# A Helical Minibinder Against a Nudix Hydrolase Domain

The target is a Nudix hydrolase domain-containing protein from the cyanobacterium Cylindrospermopsis raciborskii.

Target sequence: MTDSDFSFLDLIGHKIDLSFNDRKFSDYPDDVLVFAFYQNYLVMTKHKTRGLELPGGKIHLGEYPLQAVFRETWEETGGILNSIQQIGEYIIRDYKGKDRIKSIYYGRITRFSNLPDGFETNGFELLSLPVNAQKDGFSPLVRDYVFTLTLEYLKSIKFGFYGDNRDVRL

Starting 82-residue minibinder: NDDEDAENAEKFAKMFMELLDFIQDIFEKGNLDEKGIEKLRKKGKKKARELTKKYGVPESKEFIKIIDQFIDELKRAKKKKQ

Structure prediction before any mutation:
């Protein structure tokens, strides 16, 4: 592994600083992003307007990141995490000096419940790796280097990359 | 059956979130040393058993492991705070 830190632009031109170095992880992130796996499938949520994307969202007032990871994964996919680990962090740099910090988590789902009512998703999909997020049906939010580089990092540490996997139609 | 399993999973998720809130509340109200942290682990596990009865769901060993992980994360966050 040659680098743990990366810098690039997101889809709308914001500067992104991404790190997998746990010495750089912030104590007070704004959001969580979850690379959740059921068996060897990546679990994605079906956002009603954006398409397939990763579970995640804003950390609520008074909530710790691990609570947000569990809650967002459950609310958006019905998935119940058995294992949760922070693996990265990225910072969206504002040109006016206000940064937005997103913690990246790896997790394993052991079972699914029904989705809570009123959420912006139509459930979940199981995707075999590798995932080509440039295809139709994927959210713009997973067509950036955060998604690609994090999957490459997970492969380098052998998380989530085993066996014969099935495609998204499952 | 699959409907019963999904309903039990939903109850488990709600119960687990309530449990994490309980643990967080005790941790934040206290100035806990290592002995206090061990008491919190015991209180968390006891509360988990009470909540499994309240929600009518079976106990799970994996559930207990996440409790310990959460308490470890709370400790780590406090140690990084000045």
């Amino acid at each position: 592994m040659t680098d743990s830190d990366f810098s690039f632009l997101d889809l709308i031109g914001h500067k992104i600083d991404l790190s997998f170095n746990d010495r750089k992880f912030s104590d007070y992130p704004d959001d969580v992003l979850v690379f959740a796996f059921y068996q060897n499938y990546l679990v994605m949520t079906k956002h009603k307007t954006r398409g397939l994307e990763l579970p995640g969202g804003k950390i609520h007032l008074g909530e710790y990141p691990l609570q947000a990871v569990f809650r967002e994964t459950w609310e958006e996919t019905g998935g119940i995490l058995n294992s949760i680990q922070q693996i990265g962090e990225y910072i969206i740099r504002d040109y006016k000096g206000k940064d937005r910090i997103k913690s990246i988590y790896y997790g394993r789902i052991t079972r699914f419940s029904n989705l809570p009512d009123g959420f912006e998703t139509n459930g979940f999909e199981l995707l075999s790796l590798p995932v080509n997020a440039q295809k139709d049906g994927f959210s713009p939010l997973v067509r950036d280097y955060v998604f690609t580089l994090t999957l490459e990092y997970l492969k380098s540490i052998k998380f989530g990359f085993y066996g014969d996997n099935r495609d998204v139609r499952l | 059956n699959d409907d019963e399993d999904a309903e039990n999973a939903e109850k488990f998720a709600k119960m687990f979130m309530e449990l994490l809130d309980f643990i967080q509340d005790i941790f934040e109200k206290g100035n806990l040393d290592e002995k206090g942290i061990e008491k919190l682990r015991k209180k968390g596990k006891k509360k988990a058993r009470e909540l499994t009865k309240k929600y009518g769901v079976p106990e799970s060993k994996e559930f207990i492991k996440i409790i310990d992980q959460f308490i470890d994360e709370l400790k780590r966050a406090k140690k990084k705070k000045q």

The site centres on a target helix bearing Leu66, Gln67, Phe70 and Trp74. Loops carrying Tyr28 and Tyr64 lie to one side, with Ile80, Asn82 and the Thr110–Asn114 loop to the other. The binder engages it with its first and third helices. All structures and outcomes here are computed, not measured.

## Round 1

Four swaps come together: alanine 13 to leucine, glutamine 24 to arginine, glutamate 28 to glutamine and phenylalanine 70 to asparagine. Predicted affinity falls sharply, and the starting design remains the running best.

The variant cannot be placed reliably, so only the old contacts offer clues. Binder Ala13 sits against target Trp74 and Ile80, where leucine may be too large. Binder Phe70 covers target Leu66 and Gln67, packing that a small, polar asparagine would probably forfeit.

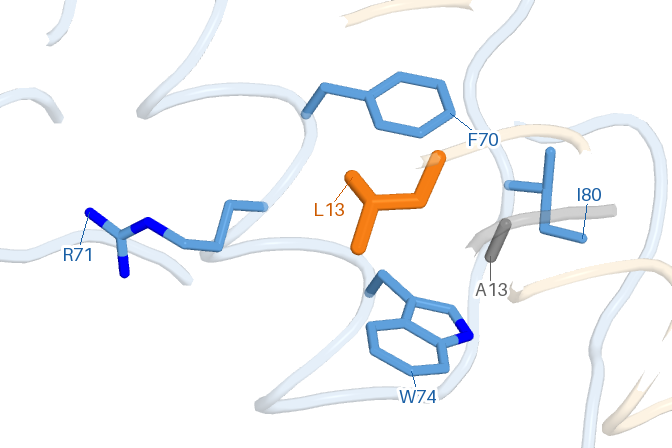
Alanine 13 to leucine, with the old side chain gray, the new one orange, and target Phe70, Arg71, Trp74 and Ile80 blue. The close-ups each come from a single predicted structure, whose polar contacts are dashed; the description keeps to bonds found in a majority of the models.

## Round 2

Following the single swap of glutamine 24 to arginine, modelled binding is greatly enhanced, making this the running best.

From the first helix, arginine keeps glutamine's hydrogen bond to the target's Gly62 backbone and its contact with Tyr64, but gives up the bond to Gln67. Its long chain and flat guanidinium may suit the tyrosine ring. Farther away, binder Glu62 gains a salt bridge to target Arg111 and binder Ile66 meets target Ile84, so the benefit may be partly indirect.

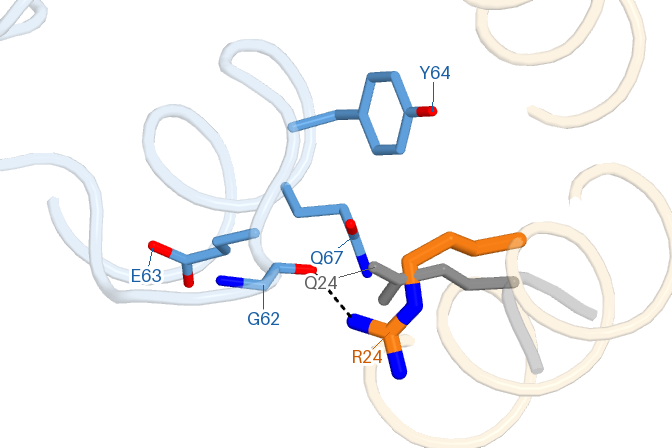
Glutamine 24 to arginine beside target Gly62, Glu63, Tyr64 and Gln67.

## Round 3

The glutamate 10 to glycine variant's computed affinity is maintained, and the swap is not kept.

This first-helix glutamate only grazes target Trp74, Ser113 and Asn114, so there seems little to lose. A hydrogen bond from binder Glu73 to target Tyr105 also disappears without evident cost.

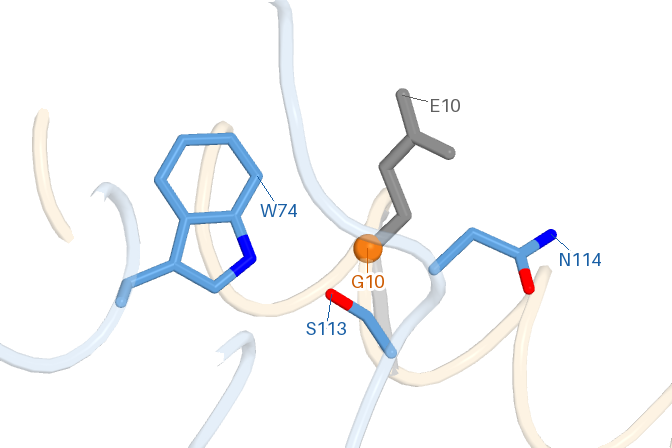
Glutamate 10 to glycine near target Trp74, Ser113 and Asn114.

## Round 4

This round combines glutamate 10 to lysine, phenylalanine 70 to leucine, lysine 80 to glutamine and lysine 81 to tyrosine. Predicted affinity falls far below that of the running best, which stands.

No dependable arrangement emerges. Previously, binder Phe70 lies against target Tyr64, Leu66 and Gln67, while the two lysines reach target Phe25, Asp27 and Tyr28. Losing the phenyl ring is a plausible cause, though the swaps cannot be separated.

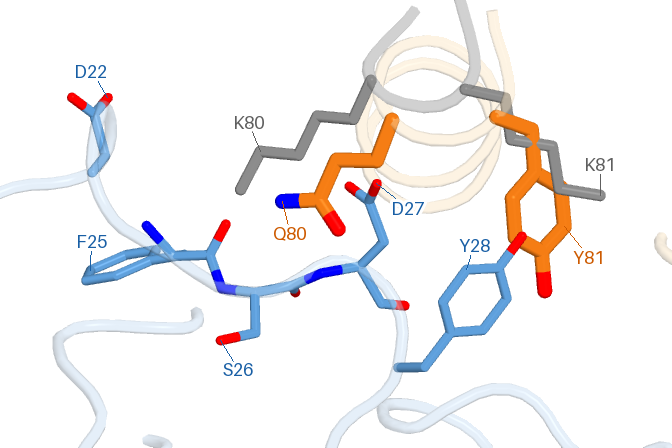
Lysine 80 to glutamine and lysine 81 to tyrosine, overlaid on the earlier pose near target Phe25, Asp27 and Tyr28.

## Round 5

Following alanine 6 to proline, modelled binding is essentially unaltered, so alanine stays.

Early in the first helix, where proline is often tolerated, the ring makes a glancing contact with target Ser113 firmer. The binder also gains contacts with target Thr110 and Arg111, but its Phe12 leaves target Ile80, and these changes may cancel.

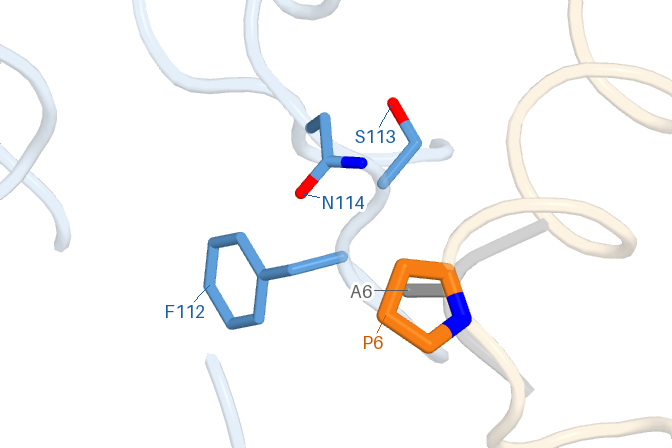
Alanine 6 to proline beside target Phe112, Ser113 and Asn114.

## Round 6

The lysine 81 to arginine variant's expected affinity is maintained, leaving the running best unchanged.

At the end of the third helix, either side chain rests on target Tyr28. Arginine adds a hydrogen bond to target Tyr64, which may be worth little where water competes for it.

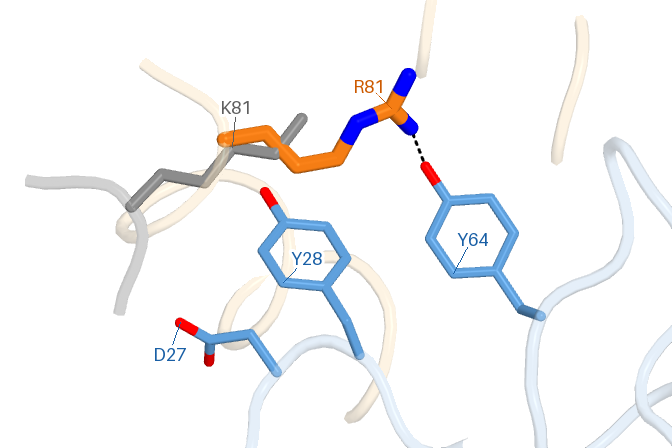
Lysine 81 to arginine with target Asp27, Tyr28 and Tyr64.

## Round 7

The swaps are aspartate 5 to glutamate, glutamate 10 to glycine, methionine 17 to leucine and lysine 80 to alanine. Predicted affinity rises, and all four enter the running best.

Binder Leu17 takes methionine's place against target Phe70, Arg71 and Trp74, and being less flexible it may cost less to fix there. Binder Ala80 loses lysine's bond to the target's Phe25 backbone but touches Tyr28 as well as Asp27. Binder position 5 makes no lasting contact, and Gly10 alone is neutral. The gain survives loss of the salt bridge to target Arg111, but no single swap can claim it.

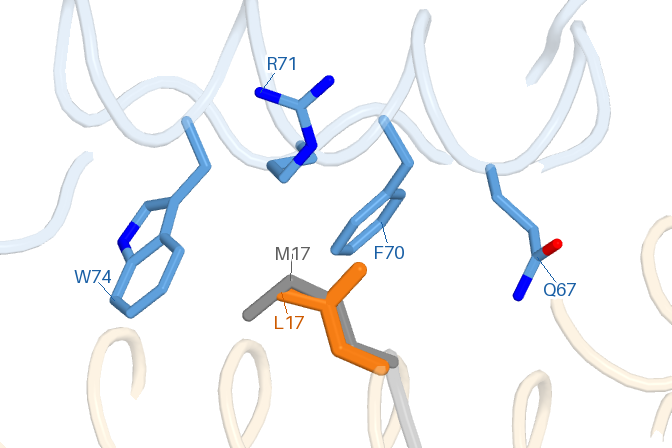
Methionine 17 to leucine among target Gln67, Phe70, Arg71 and Trp74.

## Round 8

Following lysine 81 to methionine, computed binding is about the same, and lysine is retained.

Methionine leans on target Tyr28 just as lysine does, suggesting that this contact does not need a positive charge.

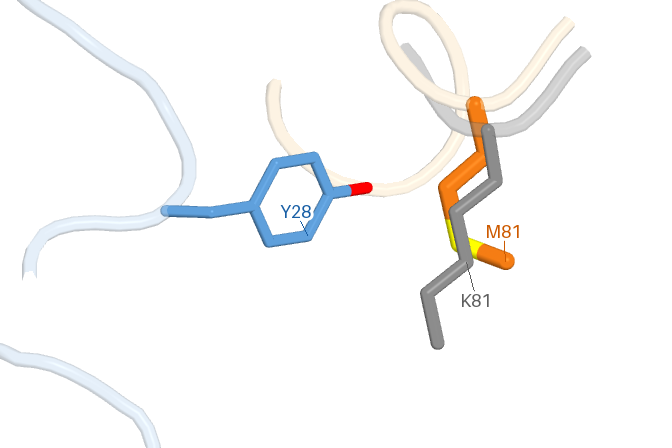
Lysine 81 to methionine beside target Tyr28.

## Round 9

This variant carries alanine 13 to glycine, arginine 24 to tyrosine, phenylalanine 70 to tyrosine and glutamate 73 to arginine. Its predicted affinity decreases greatly, and it is set aside.

The binder docks differently. Its residues 24, 70 and 73 abandon the target's Gly62–Gln67 stretch for the region of Asn114 and Leu115, and its residue 13 loses target Trp74. Disturbing several anchors at once probably undoes the original fit.

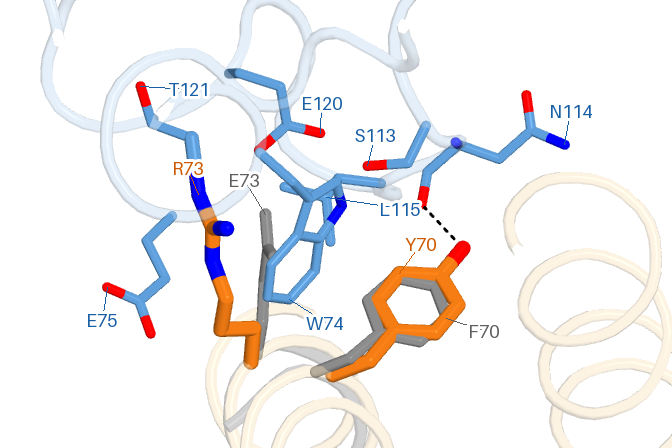
Glutamate 73 to arginine and phenylalanine 70 to tyrosine near target Trp74, Ser113, Asn114 and Leu115, with the old binder overlaid on the new pose.

## Round 10

For the glycine 56 to lysine variant, predicted affinity stays level, and glycine remains.

Neither residue at this binder loop position touches the target consistently. Binder Glu62 slips off target Asn82 with no apparent penalty.

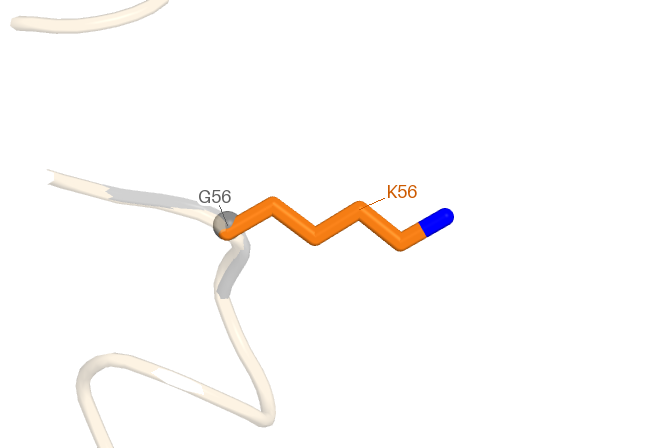
Glycine 56 to lysine, with no target residue near enough to show.

## Round 11

Following valine 57 to isoleucine, modelled binding is enhanced, giving a new running best.

Valine has no regular partner, whereas the longer isoleucine reaches from the binder's loop to target Arg111, perhaps covering its hydrocarbon stem. Binder Glu59 and Arg24 gain hydrogen bonds to target Thr110 and Gln67, respectively, while binder Ala9 and Phe12 release target Arg111. The gain may reflect this wider resettling as well as the new contact.

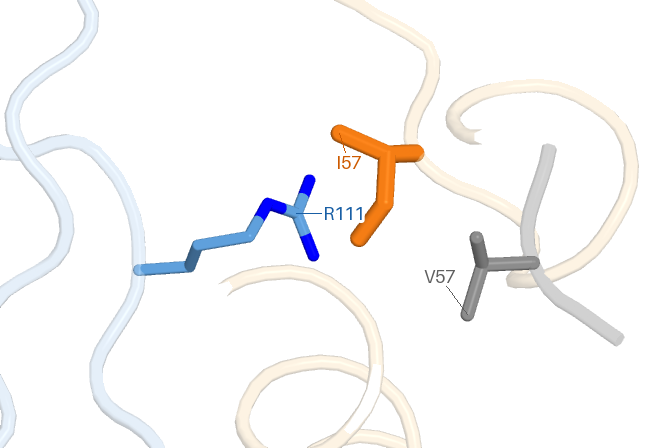
Valine 57 to isoleucine beside target Arg111, with the old binder overlaid on the new pose.

## Round 12

The lysine 14 to alanine variant's computed affinity is maintained, and the swap is dropped.

On the first helix, lysine merely brushes target Trp74. Alanine settles against it, but a methyl group probably buries too little surface to matter.

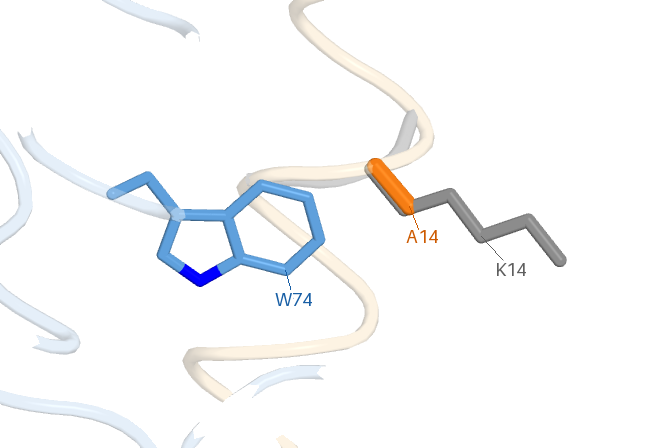
Lysine 14 to alanine beside target Trp74.

## Round 13

The swaps are alanine 9 to valine, phenylalanine 12 to tyrosine, leucine 20 to phenylalanine and glutamate 62 to aspartate. Predicted affinity falls steeply, and none is kept.

Binder Val9 spreads across target Ile80 and Arg111–Ser113, and binder Phe20 reaches target Leu66 and Phe70. However, binder residue 12 trades target Ile80 for Arg111, and binder Ala13 loses target Phe70 and Ile80. The added bulk may prop the first helix away from its close fit.

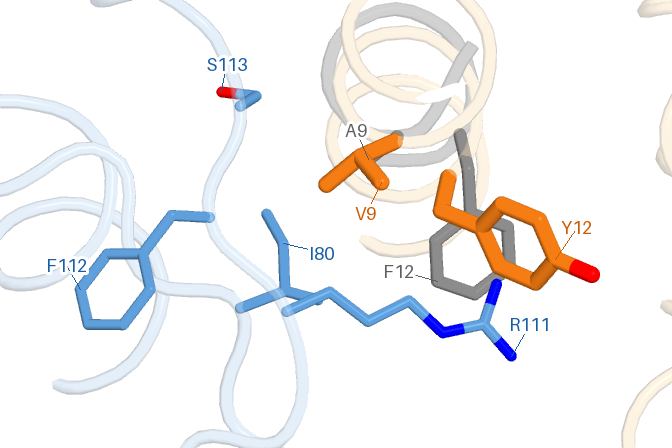
Alanine 9 to valine and phenylalanine 12 to tyrosine near target Ile80, Arg111, Phe112 and Ser113.

## Round 14

Following glycine 10 to asparagine, lysine 14 to isoleucine, isoleucine 57 to glutamine and glutamate 59 to tryptophan, expected binding is little altered. The running best stands.

Binder Trp59 forfeits glutamate's hydrogen bond to target Thr110 and its salt bridge to Arg111. In possible compensation, binder Gln57 hydrogen-bonds to that arginine and binder Ile14 lies against target Trp74.

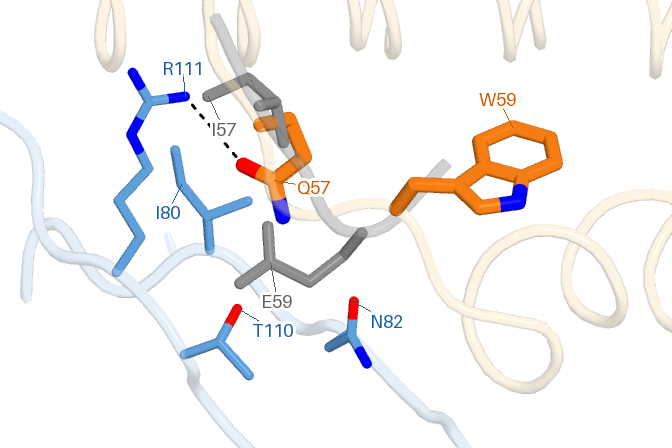
Glutamate 59 to tryptophan and isoleucine 57 to glutamine near target Ile80, Asn82, Thr110 and Arg111.

## Round 15

This variant combines alanine 6 to leucine, glutamate 28 to lysine, leucine 74 to phenylalanine and alanine 77 to serine. Its predicted affinity decreases, and it is not carried forward.

The binder shifts. Its Leu6 and Phe74 touch more of the target, but its Lys28 bonds to the target's Gly62 backbone instead of Tyr64, and its Ser77 loses alanine's snug contact with target Tyr28 and Tyr64. Disruption around these tyrosines may explain the decline.

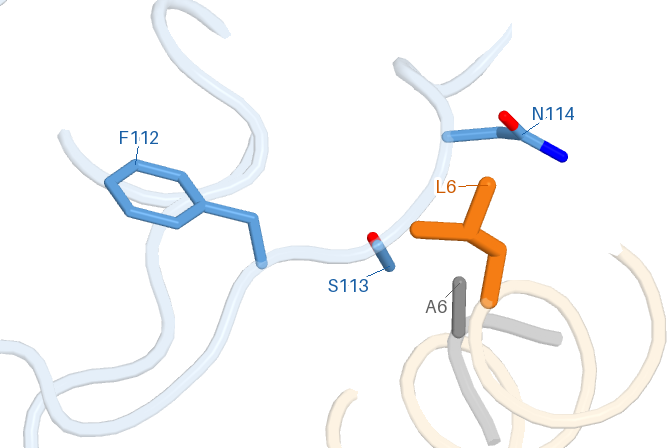
Alanine 6 to leucine beside target Phe112, Ser113 and Asn114.

## What the target wants

The best design is that of round 11, predicted to bind far better than the start. It carries the new residues Glu5, Gly10, Leu17, Arg24, Ile57 and Ala80.

Final sequence: NDDEEAENAGKFAKMFLELLDFIRDIFEKGNLDEKGIEKLRKKGKKKARELTKKYGIPESKEFIKIIDQFIDELKRAKKAKQ

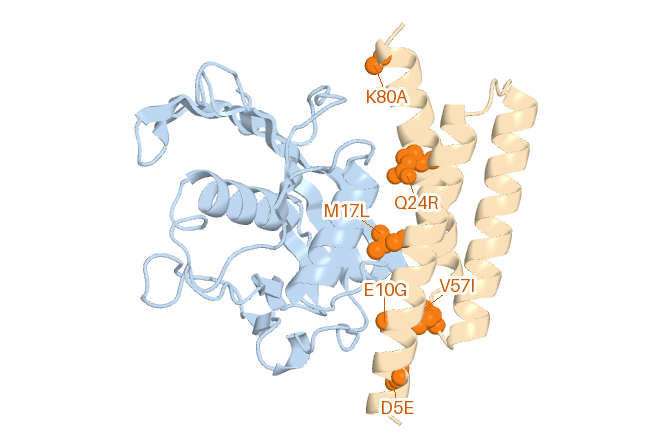
The final complex, with the target pale blue, the binder pale orange and the changed side chains as orange spheres.

The predictions favor a closely fitted nonpolar core. On the binder's first helix, small Ala13, aromatic Phe12 and Phe16, and aliphatic Leu17 cover the patch formed by target Phe70, Trp74 and Ile80. On its third helix, Phe70, Leu74 and small Ala77 gather around target Tyr64.

Flanking that core are the two gains traced to single swaps: a long, hydrogen-bonding arginine at binder position 24, facing target Gly62 and Tyr64, and isoleucine at binder position 57, long enough to reach target Arg111. Acidic binder residues Asp21, Glu28 and Glu59 supply hydrogen bonds, while binder positions 6, 10, 14, 56 and 81 tolerate the single swaps tried.

The predictions disfavor variants that replace binder Phe70, alter Ala13 or Ala77, or add bulk at binder positions 9, 20 and 74, although each warning rests on combined swaps. Preserving the fit of both helices appears to matter more than simply adding contacts.